The target is a DUF424 domain-containing protein from Thermoprotei, shown here as a chain that may be only one domain of it: MAGLFRVKIMNMGEERIVSVCDEELLGKVLVDEKRKIKIRIDEPFYGGDLMELDEALEVISSSTQANLIGNRIVEAAIERGLVIREGVIEIAGVKHTQIILDKV

The binder is an antibody Fv, a heavy and a light variable domain, and its starting version was: VH: QVQLVQSGAEVKKPGASVKVSCKASGYTFTDYNVSWVRQAPGQGLEWMGVILYSGSTRYAQKLQGRVTMTTDTSTSTAYMELRSLRSDDTAVYYCARDVIIGMDVWGQGTTVTVSS VL: DIQMTQSPSSLSASVGDRVTITCRASEDINDNLSWYQQKPGKAPKLLIYAADFLETGVPSRFSGSGSGTDFTLTISSLQPEDFATYYCQQYYFRWTFGQGTKLEIK

Co-folded model of the target and the binder:
């Protein structure tokens, strides 16, 4: 389940917003028409630095908000206690979650 | 059928609080987010915040500290409480089902009037 | 916060006209953009989601395009019921609406 992840960091004032996708998902579009969900996994949002799992999780845990897409990164975040399974949805078989992390 | 029904109109004095309810029916409540949007007379739409299906909340920056959004999953009802009301909080308040990429079902709106 | 700027703020048009309304985001929002129609005294109605997906029951004369920061709503042939105010809305971070575009009958 290891492998590489794309990690994008955006600073907006005091907010640190992190977007992480499983590396292989970059460039894909996920669509669930019944639920009206469409996620484009594009370079501007998800085309950040390549990282191994532990580094990616450290970046997520230090953020104020994280957007995660991918079965590998989401399951690892659950295992690390950063998100509970009930806070995860699936889009075209791919896990997605948004994490709001308290300040410090 | 998918439906959101809001509580009735409220008249409040400055400094009071208001709590608006939004009852959902016709869908699995816990699969979707709920957003709250208000519209002052003659003005555009102002997003107030969202409560995610996870229970996490995000509020518009200008309302942080004055607003609380909650849900009761046993009754499929969302609530928005706005505290320390001022005259410029006079608006129609909407709840909406948020499907991550848009608000596809809206409540009928709740008029809140704040006057001395 | 991500600011959404609509253009024009208002316009007058005739039944049968082709109308375009633009929306510009202050940051790259990918395709996290929706369009809404609102008539006086009514709740907004979702027209388009994900920049270019037409909501169920919305007439095919409505279409959306764009990605990143620049988005367009097009009505190919105006009908009497299309005179309303139109809002774009981003849902990437702390959802924000454009200021609205009022479409009036000429």
């Amino acid at each position: 389940m290891a492998g590489l992840f794309r990690v994008k960091i955006m600073n907006m004032g005091e907010e640190r917003i992190v977007s992480v996708c499983d590396e292989e998902l970059l460039g894909k579009v996920l669509v669930d028409e019944k639920r009206k969900i469409k996620i484009r996994i594009d370079e501007p949002f998800y085309g950040g630095d390549l990282m191994e799992l532990d580094e990616a999780l450290e970046v997520i845990s230090s953020s104020t908000q994280a957007n995660l897409i991918g079965n590998r990164i989401v399951e690892a975040a659950i295992e690390r206690g950063l998100v509970i399974r009930e806070g995860v949805i699936e889009i075209a078989g791919v896990k997605h979650t948004q994490i709001i992390l308290d300040k410090v | 059928q998918v439906q959101l029904v809001q509580s009735g109109a409220e008249v409040k004095k400055p400094g009071a609080s208001v709590k608006v309810s939004c009852k959902a029916s016709g869908y699995t409540f816990t699969d979707y987010n709920v957003s709250w949007v208000r519209q002052a007379p003659g003005q555009g739409l102002e997003w107030m915040g969202v409560i995610l299906y996870s229970g996490s909340t995000r509020y518009a920056q200008k309302l942080q500290g004055r607003v609380t959004m909650t849900t009761d999953t046993s009754t499929s009802t969302a609530y928005m409480e706005l505290r320390s009301l001022r005259s410029d909080d006079t608006a129609v308040y909407y709840c909406a089902r948020d499907v991550i990429i848009g608000m596809d079902v809206w409540g009928q709106g709740t008029t809140v009037t704040v006057s001395s | 916060d991500i600011q959404m700027t609509q253009s024009p703020s208002s316009l007058s048009a005739s039944v049968g006209d082709r109308v375009t309304i633009t929306c510009r985001a202050s940051e790259d929002i990918n395709d996290n953009l929706s369009w809404y129609q609102q008539k006086p005294g009514k709740a907004p109605k979702l027209l388009i989601y994900a920049a270019d997906f037409l909501e169920t029951g919305v007439p095919s004369r409505f279409s959306g395009s764009g990605s990143g920061t620049d988005f367009t709503l097009t009505i190919s042939s105006l009908q009497p019921e299309d005179f309303a105010t139109y809002y774009c809305q981003q849902y990437y971070f702390r959802w924000t609406f454009g200021q609205g575009t009022k479409l009036e009958i000429k």

Residues are counted straight along each chain. Binder residues carry the prefix H: (heavy) or L: (light); residues without a prefix belong to the target. Nothing here was measured: the structures are predicted, and every verdict of better or worse was inferred from them.

In the starting model, the two chains shared a strand-rich face of the target. The heavy chain covered one side, with H:Tyr53 in CDR-H2 against Gly87 and Ile89, H:Arg58 hydrogen-bonded to Gln65, and H:Ile100 in CDR-H3 against Ile89. The light chain covered the other. There, L:Asp31 and L:Asp52 formed salt bridges with Arg40 and Lys38, L:Tyr92 and L:Phe93 lay on a greasy patch that included Met10, Met12, Ile17 and Phe45, and L:Arg94 paired with Glu15. This was the first working design, and each mutant below was compared with the working design of its moment.

The first mutant changed H:Ile100 to Asn, in CDR-H3. Set against the working design, it was predicted to be worse. The isoleucine had rested on the target's Ile89, whereas the asparagine had no reliably modelled position. A plausible reason is that a polar amide is a poor partner for an aliphatic side chain. The isoleucine stayed.

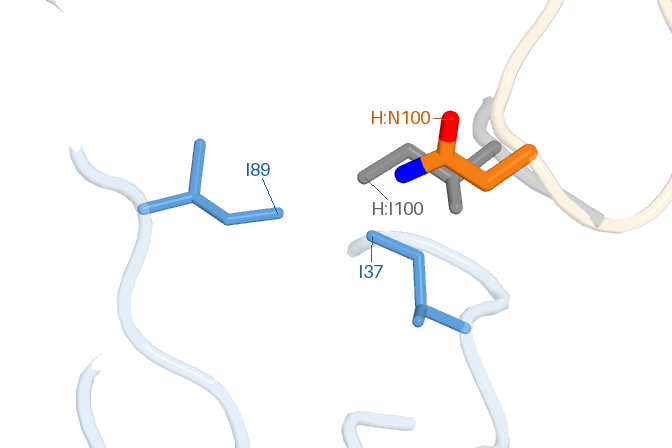
H:Ile100 to Asn near the target's Ile37 and Ile89, with the old side chain in gray, the new one in orange and the target in blue. These views use one predicted model apiece and draw its polar contacts as dashes; only those that persist from model to model count as bonds in the text.

The next mutant changed L:Asn30 to Met, in CDR-L1. For this variant, the predicted strength of binding grew by a large margin. The asparagine had hydrogen-bonded to the backbone of Arg40 and touched Phe45; the methionine lay against Pro44 instead. Elsewhere, H:Arg58 gained a salt bridge with Glu15, while H:Ile100 lost its contact with Ile89. Methionine's flexible, nonpolar chain probably suited this greasy spot better than an amide did. The mutation was carried forward.

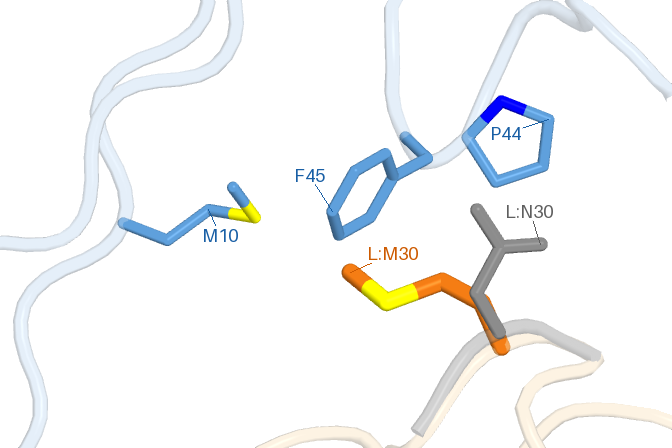
L:Asn30 to Met beside the target's Met10, Pro44 and Phe45, with the old binder laid onto the new pose.

A double mutant followed: H:Tyr53 to Arg in CDR-H2 and L:Phe53 to Tyr in CDR-L2. Its interaction with the target was predicted to be greatly weakened. In the working design, H:Tyr53 had packed against Gly87, Val88, Ile89 and Thr97 and hydrogen-bonded to His96 and to the backbone of Gln98. L:Phe53 had covered Lys38 and Arg40. Neither replacement could be placed with confidence, so the model showed what was given up but not which mutation cost more. Both were dropped.

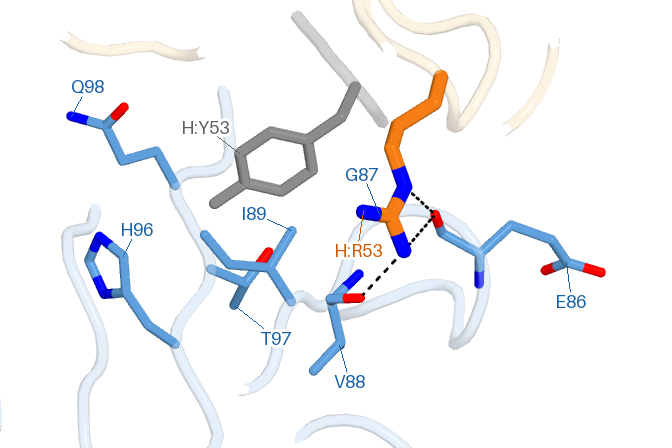
H:Tyr53 to Arg, with the target's Glu86, Gly87, Val88, Ile89, His96, Thr97 and Gln98.

Another pair came next, H:Thr57 to Val in CDR-H2 and L:Glu27 to Val in CDR-L1. Judged against the working design, this mutant's hold on the target was predicted to be much looser. The old residues had made only marginal contact, H:Thr57 with Ile100 and L:Glu27 with Met12, and neither valine was confidently placed. Those contacts are too thin to explain so large a loss. The working design was unchanged.

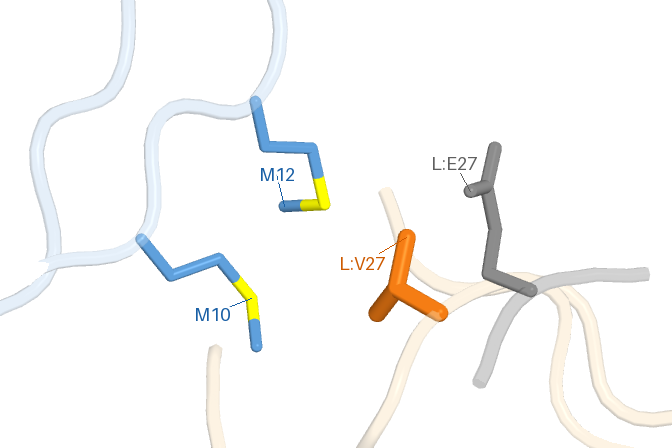
L:Glu27 to Val near the target's Met10 and Met12.

H:Tyr53 to Lys was then tried alone. The mutant was annotated as strongly affinity-lowering, again a prediction. The tyrosine's packing and hydrogen bonds, described above, had no dependable replacement, because the lysine's position was uncertain. One inference is that lysine, lacking an aromatic ring, could not fill the same space in this setting. The tyrosine was kept.

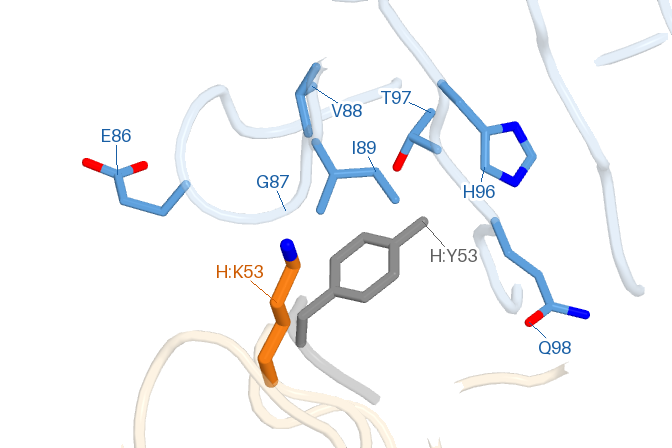
H:Tyr53 to Lys, with the target's Glu86, Gly87, Val88, Ile89, His96, Thr97 and Gln98.

The next mutant paired two light-chain mutations, L:Asn32 to Val in CDR-L1 and L:Tyr92 to Phe in CDR-L3. Against the working design, it was predicted to be better. L:Asn32 had only grazed Phe45, while the valine packed against it. L:Phe92 kept the tyrosine's contacts with Met10, Met12 and Phe45 and added Ile17. Both changes removed polar groups next to nonpolar target side chains, which probably helped, though the pair alone cannot divide the credit. Both were carried forward.

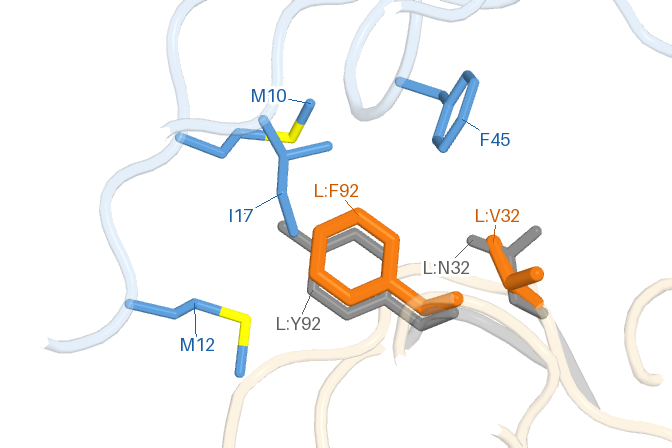
L:Tyr92 to Phe and L:Asn32 to Val around the target's Met10, Met12, Ile17 and Phe45.

H:Tyr53 to Ser was combined with L:Met30 to Asn, which returned light-chain position 30 to its starting residue. For this mutant, the predicted strength of binding shrank sharply. The serine only brushed Glu86 and Gly87, where the tyrosine had made broad contact and bonded to His96. The asparagine hydrogen-bonded to the backbone of Pro44 but lost Met10. Serine was probably too small to replace the ring, and the amide had already looked weaker than methionine at position 30. Neither mutation was kept.

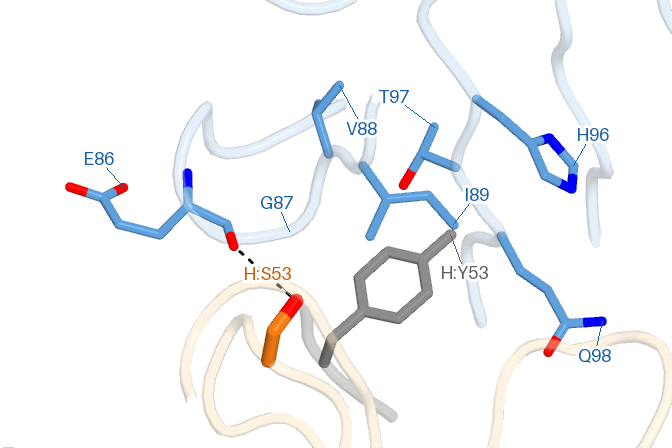
H:Tyr53 to Ser, with the target's Glu86, Gly87, Val88, Ile89, His96, Thr97 and Gln98.

Next came H:Tyr32 to Val in CDR-H1 with L:Asp52 to Tyr in CDR-L2. In this mutant, the interaction with the target was predicted to be far weaker. H:Tyr32 had made slight contact with Arg35, and L:Asp52 had formed a salt bridge with Arg40; neither replacement held a stable contact. Losing a negative charge beside a basic residue is a likely part of the cost, but the two mutations were not separated. The working design stood.

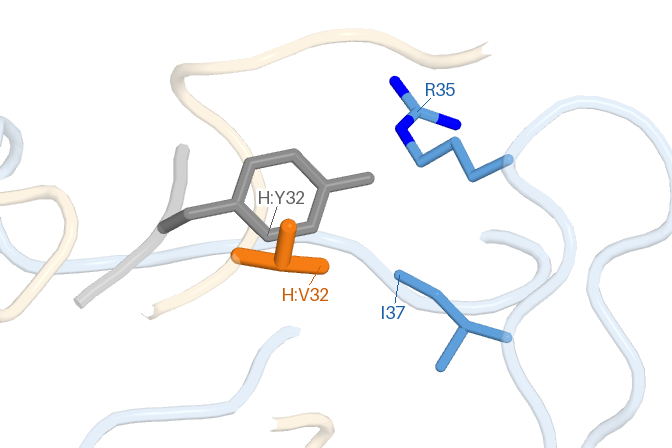
H:Tyr32 to Val near the target's Arg35 and Ile37.

Lysine then returned at heavy-chain position 53, this time with a second mutation: H:Tyr53 to Lys and H:Ile100 to Phe. The mutant's hold on the target was predicted to be firmer than the working design's. The lysine now had a defined place, hydrogen-bonding to the backbone of Glu86 and Val88 and packing on Gly87, Val88 and Ile89. The phenylalanine exchanged contacts with Ile39, Ile91 and His96 for a surface made of Ile89, His96, Thr97 and Gln98. Perhaps the larger aromatic ring made up for the lost tyrosine. However, the light chain had also changed since lysine was tried alone, so this remains a guess. Both mutations were carried forward.

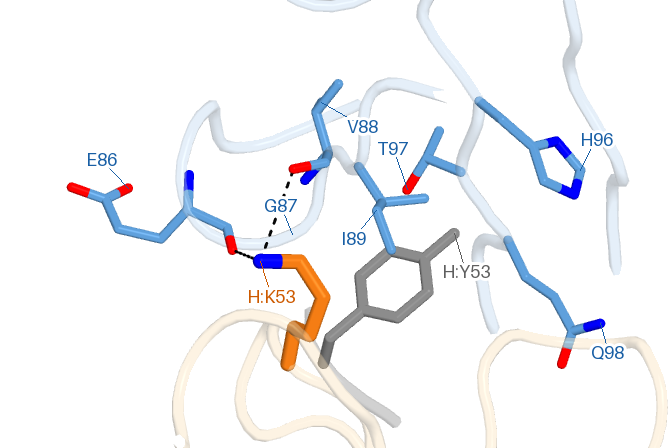
H:Tyr53 to Lys, with the target's Glu86, Gly87, Val88, Ile89, His96, Thr97 and Gln98.

L:Phe93 to His, in CDR-L3, was tested by itself. The mutant was annotated as affinity-lowering by prediction. The histidine still packed on Met12, Glu15 and Ile17 but lost Gln65, even as H:Arg58 regained its salt bridge with Glu15. Histidine's smaller, more polar ring was probably a poorer match for Met12 and Ile17. The phenylalanine remained.

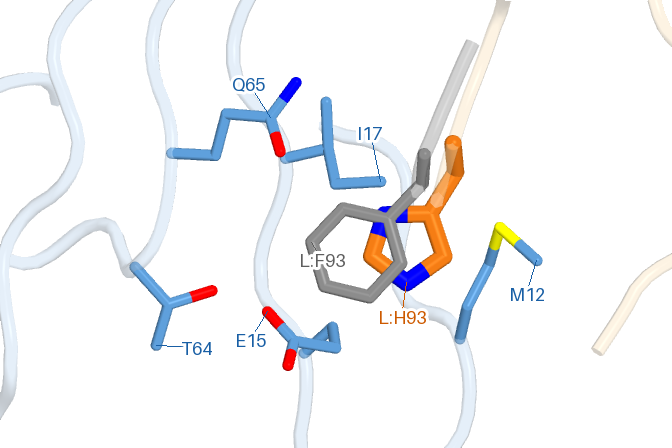
L:Phe93 to His among the target's Met12, Glu15, Ile17, Thr64 and Gln65.

Two CDR-L1 mutations were then made together, L:Glu27 to Tyr and L:Met30 to Arg. Compared with the working design, the mutant was predicted to be far worse. The new tyrosine did gain packing on Met12, but the arginine kept only Phe45 of the three residues the methionine had touched, losing Met10 and Pro44. A positive charge probably sat poorly in that nonpolar patch. Both mutations were set aside.

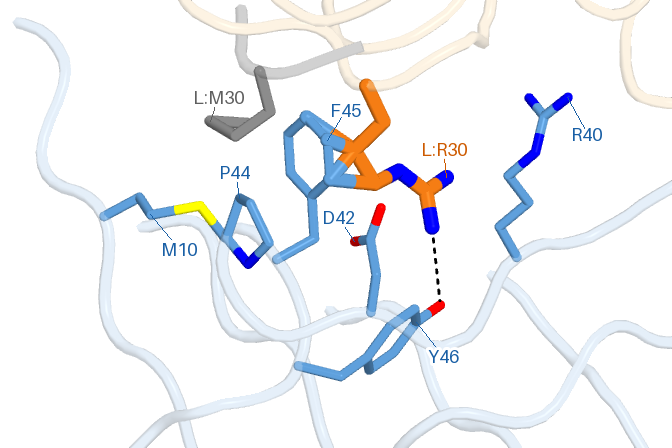
L:Met30 to Arg near the target's Met10, Arg40, Asp42, Pro44, Phe45 and Tyr46.

H:Asp31 to Gly, in CDR-H1, was a single mutation. For this mutant, the predicted strength of binding held about level. The aspartate had made only light contact with Arg35 and Ile89, and the glycine offered a hydrogen bond from its own backbone to Arg35. It seems that little depended on the side chain here. With no gain to carry forward, the working design kept its aspartate.

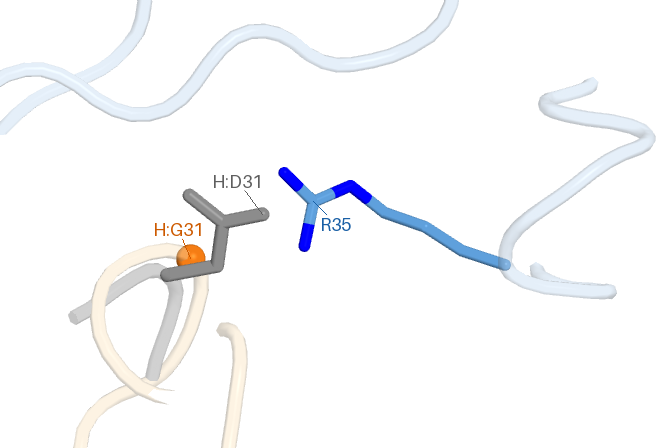
H:Asp31 to Gly beside the target's Arg35.

Two tryptophans were introduced next, L:Asp31 to Trp in CDR-L1 and L:Tyr49 to Trp in the framework. The interaction with the target was predicted to be greatly weakened. L:Trp31 packed on Asp42, Pro44 and Phe45, but the salt bridge between L:Asp31 and Arg40 was gone. L:Trp49 packed on Lys38 in place of the tyrosine's hydrogen bond to that residue's backbone. The whole modelled pose also shifted, and H:Lys53 lost its bond to the backbone of Glu86. Added bulk was probably no substitute for the lost charge pairing. Neither tryptophan was kept.

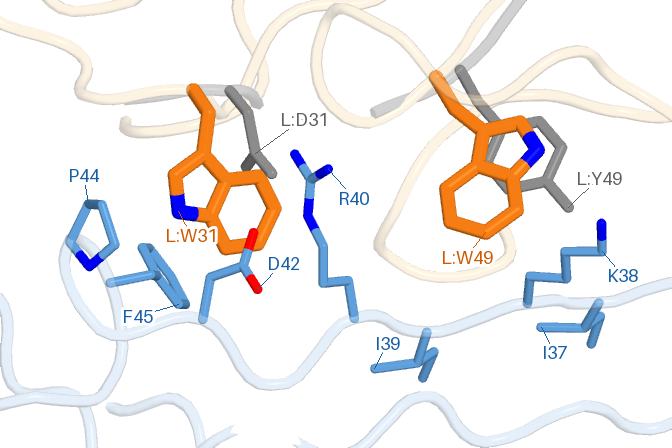
L:Asp31 to Trp and L:Tyr49 to Trp near the target's Ile37, Lys38, Ile39, Arg40, Asp42, Pro44 and Phe45.

The following mutant joined L:Tyr49 to His with L:Asp52 to Thr. Its hold on the target was predicted to be much looser than the working design's. L:His49 made only faint contact with Lys38, Ile39 and Arg40. L:Thr52 kept a hydrogen bond to Arg40 but not the aspartate's salt bridge, and the unmutated L:Asp31 lost its own salt bridge with Arg40 as well. A neutral residue probably answers arginine's charge less well than an acidic one. The working design was retained.

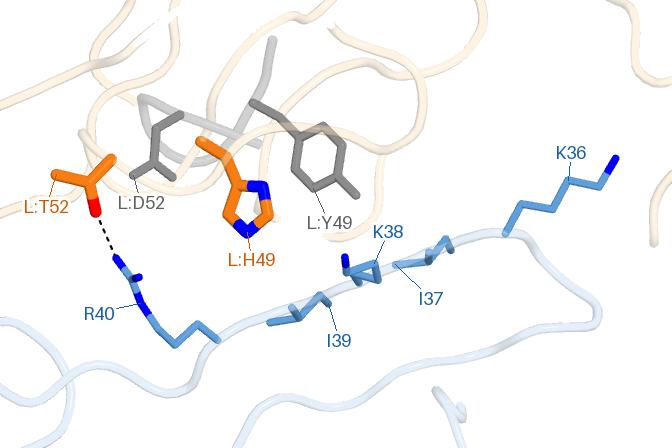
L:Tyr49 to His and L:Asp52 to Thr by the target's Lys36, Ile37, Lys38, Ile39 and Arg40.

H:Leu52 to Thr in CDR-H2 was paired with L:Val32 to Tyr in CDR-L1. The prediction marked this mutant as strongly affinity-lowering. H:Leu52 had packed on Gln98 and Ile100, while the threonine scarcely reached Ile100. L:Tyr32 still packed on Phe45, but neighboring L:Met30 lost Met10. The shorter, more polar threonine probably left Ile100 poorly covered, though the tyrosine's share is unknown. Both mutations were dropped.

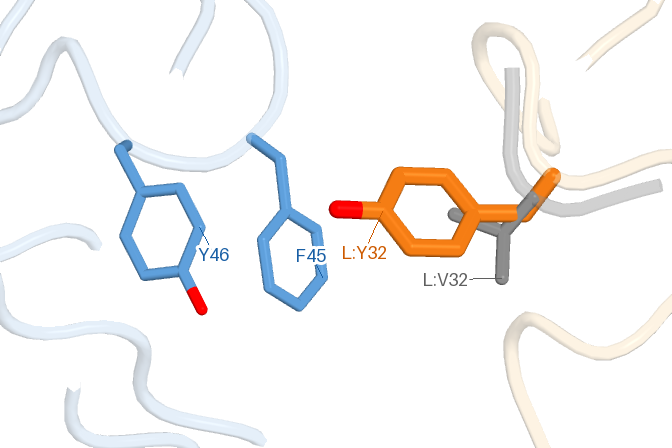
L:Val32 to Tyr near the target's Phe45 and Tyr46.

Next, L:Tyr49 to Glu was joined by L:Phe53 to Tyr. Against the working design, the mutant was predicted to be far worse. On charge alone, a glutamate near Lys38 might look attractive, yet it touched that residue only lightly, and no salt bridge appeared. L:Tyr53 kept the phenylalanine's contacts with Lys38 and Arg40. The likelier cost was the tyrosine's lost hydrogen bond to the backbone of Lys38, but the pair leaves this open. Neither was carried forward.

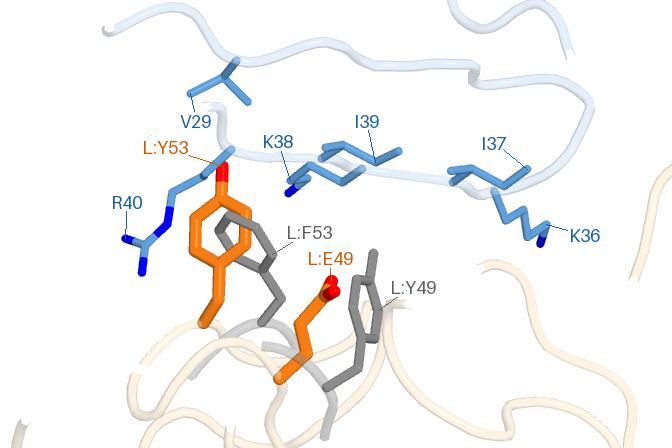
L:Phe53 to Tyr and L:Tyr49 to Glu around the target's Val29, Lys36, Ile37, Lys38, Ile39 and Arg40.

L:Phe92 to Tyr restored the starting residue at that position, with nothing else changed. The predicted strength of binding fell by a large margin. The tyrosine touched the same four residues as the phenylalanine: Met10, Met12, Ile17 and Phe45. Nearby, however, L:Met30 lost Met10 and L:Phe93 lost Gln65. An added hydroxyl is probably unwelcome among such nonpolar neighbors. The phenylalanine stayed.

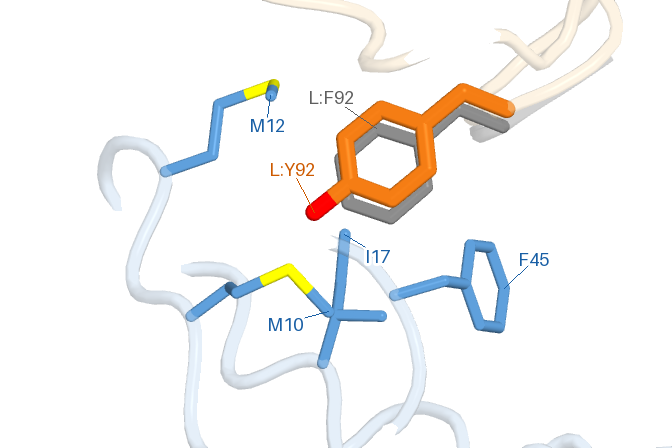
L:Phe92 to Tyr among the target's Met10, Met12, Ile17 and Phe45.

H:Phe100 to Tyr made a similar single change in CDR-H3. In this mutant, the interaction with the target was predicted to be weaker. The tyrosine packed on the same Ile89, His96, Thr97 and Gln98, and H:Arg58 even gained a salt bridge with Glu15. The contacts therefore do not account for the loss; the added polar hydroxyl is only a possible cause. The phenylalanine was kept.

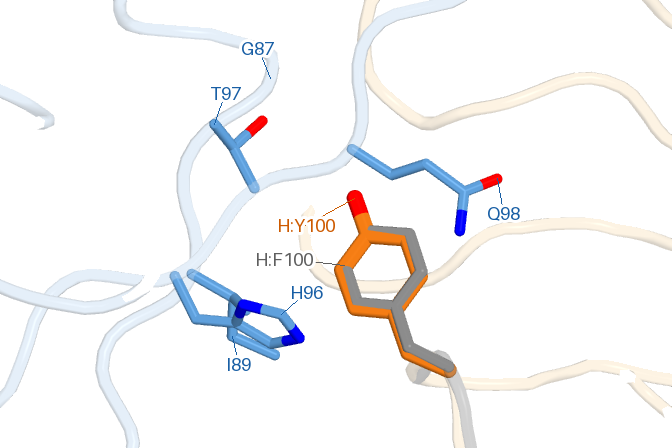
H:Phe100 to Tyr near the target's Gly87, Ile89, His96, Thr97 and Gln98.

The working design at this point was the best of the series, predicted to be far better than the start. It carried five mutations: L:Asn30 to Met, L:Asn32 to Val, L:Tyr92 to Phe, H:Tyr53 to Lys and H:Ile100 to Phe. Its sequence was: VH: QVQLVQSGAEVKKPGASVKVSCKASGYTFTDYNVSWVRQAPGQGLEWMGVILKSGSTRYAQKLQGRVTMTTDTSTSTAYMELRSLRSDDTAVYYCARDVFIGMDVWGQGTTVTVSS VL: DIQMTQSPSSLSASVGDRVTITCRASEDIMDVLSWYQQKPGKAPKLLIYAADFLETGVPSRFSGSGSGTDFTLTISSLQPEDFATYYCQQYFFRWTFGQGTKLEIK

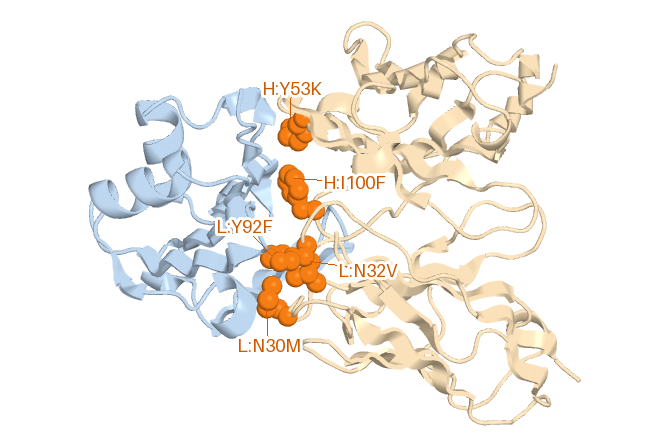
The whole final complex, with the target in pale blue, the binder in pale orange and the side chains that differ from the start as orange spheres.

Taken together, the predictions favor a binder that treats this target as two kinds of surface. The first is greasy, formed by Met10, Met12, Ile17, Pro44 and Phe45, and it wants nonpolar light-chain side chains. Phenylalanine at L:92 has the clearest support, since restoring the hydroxyl alone was costly. Phenylalanine at L:93 was favored over histidine, and methionine at L:30 over asparagine. Arginine at L:30 also fared badly, though in a pair. Valine at L:32 fits the same pattern but was only ever tested alongside other mutations.

The second surface is basic, centered on Lys38 and Arg40. It appears to want acidic residues at L:31 and L:52, and the tyrosine at L:49 that bonds to the backbone of Lys38. Every replacement at these three positions was predicted to be far worse, but always as part of a pair, so their separate weights are unknown. The glutamate tried at L:49 is a reminder that opposite charge helps only where the side chain can actually form the pairing.

On the heavy-chain side, the predictions favor an aromatic, hydroxyl-free residue at H:100, over Ile89 and the strand from His96 to Gln98. Asparagine and tyrosine there were both predicted to be worse in their respective backgrounds. Leucine at H:52 probably helps by covering Ile100. Position H:53 depends on its surroundings: lysine looked poor alone, then good beside H:Phe100 and the altered light chain, so it should be judged together with its neighbors. H:31 seems tolerant, as glycine changed little.

What to avoid, then, is placing polar or charged groups against the greasy patch, removing the acidic residues that face Arg40, and counting contacts as if they settled the matter. Several mutants kept their local contacts and were still predicted to bind less well.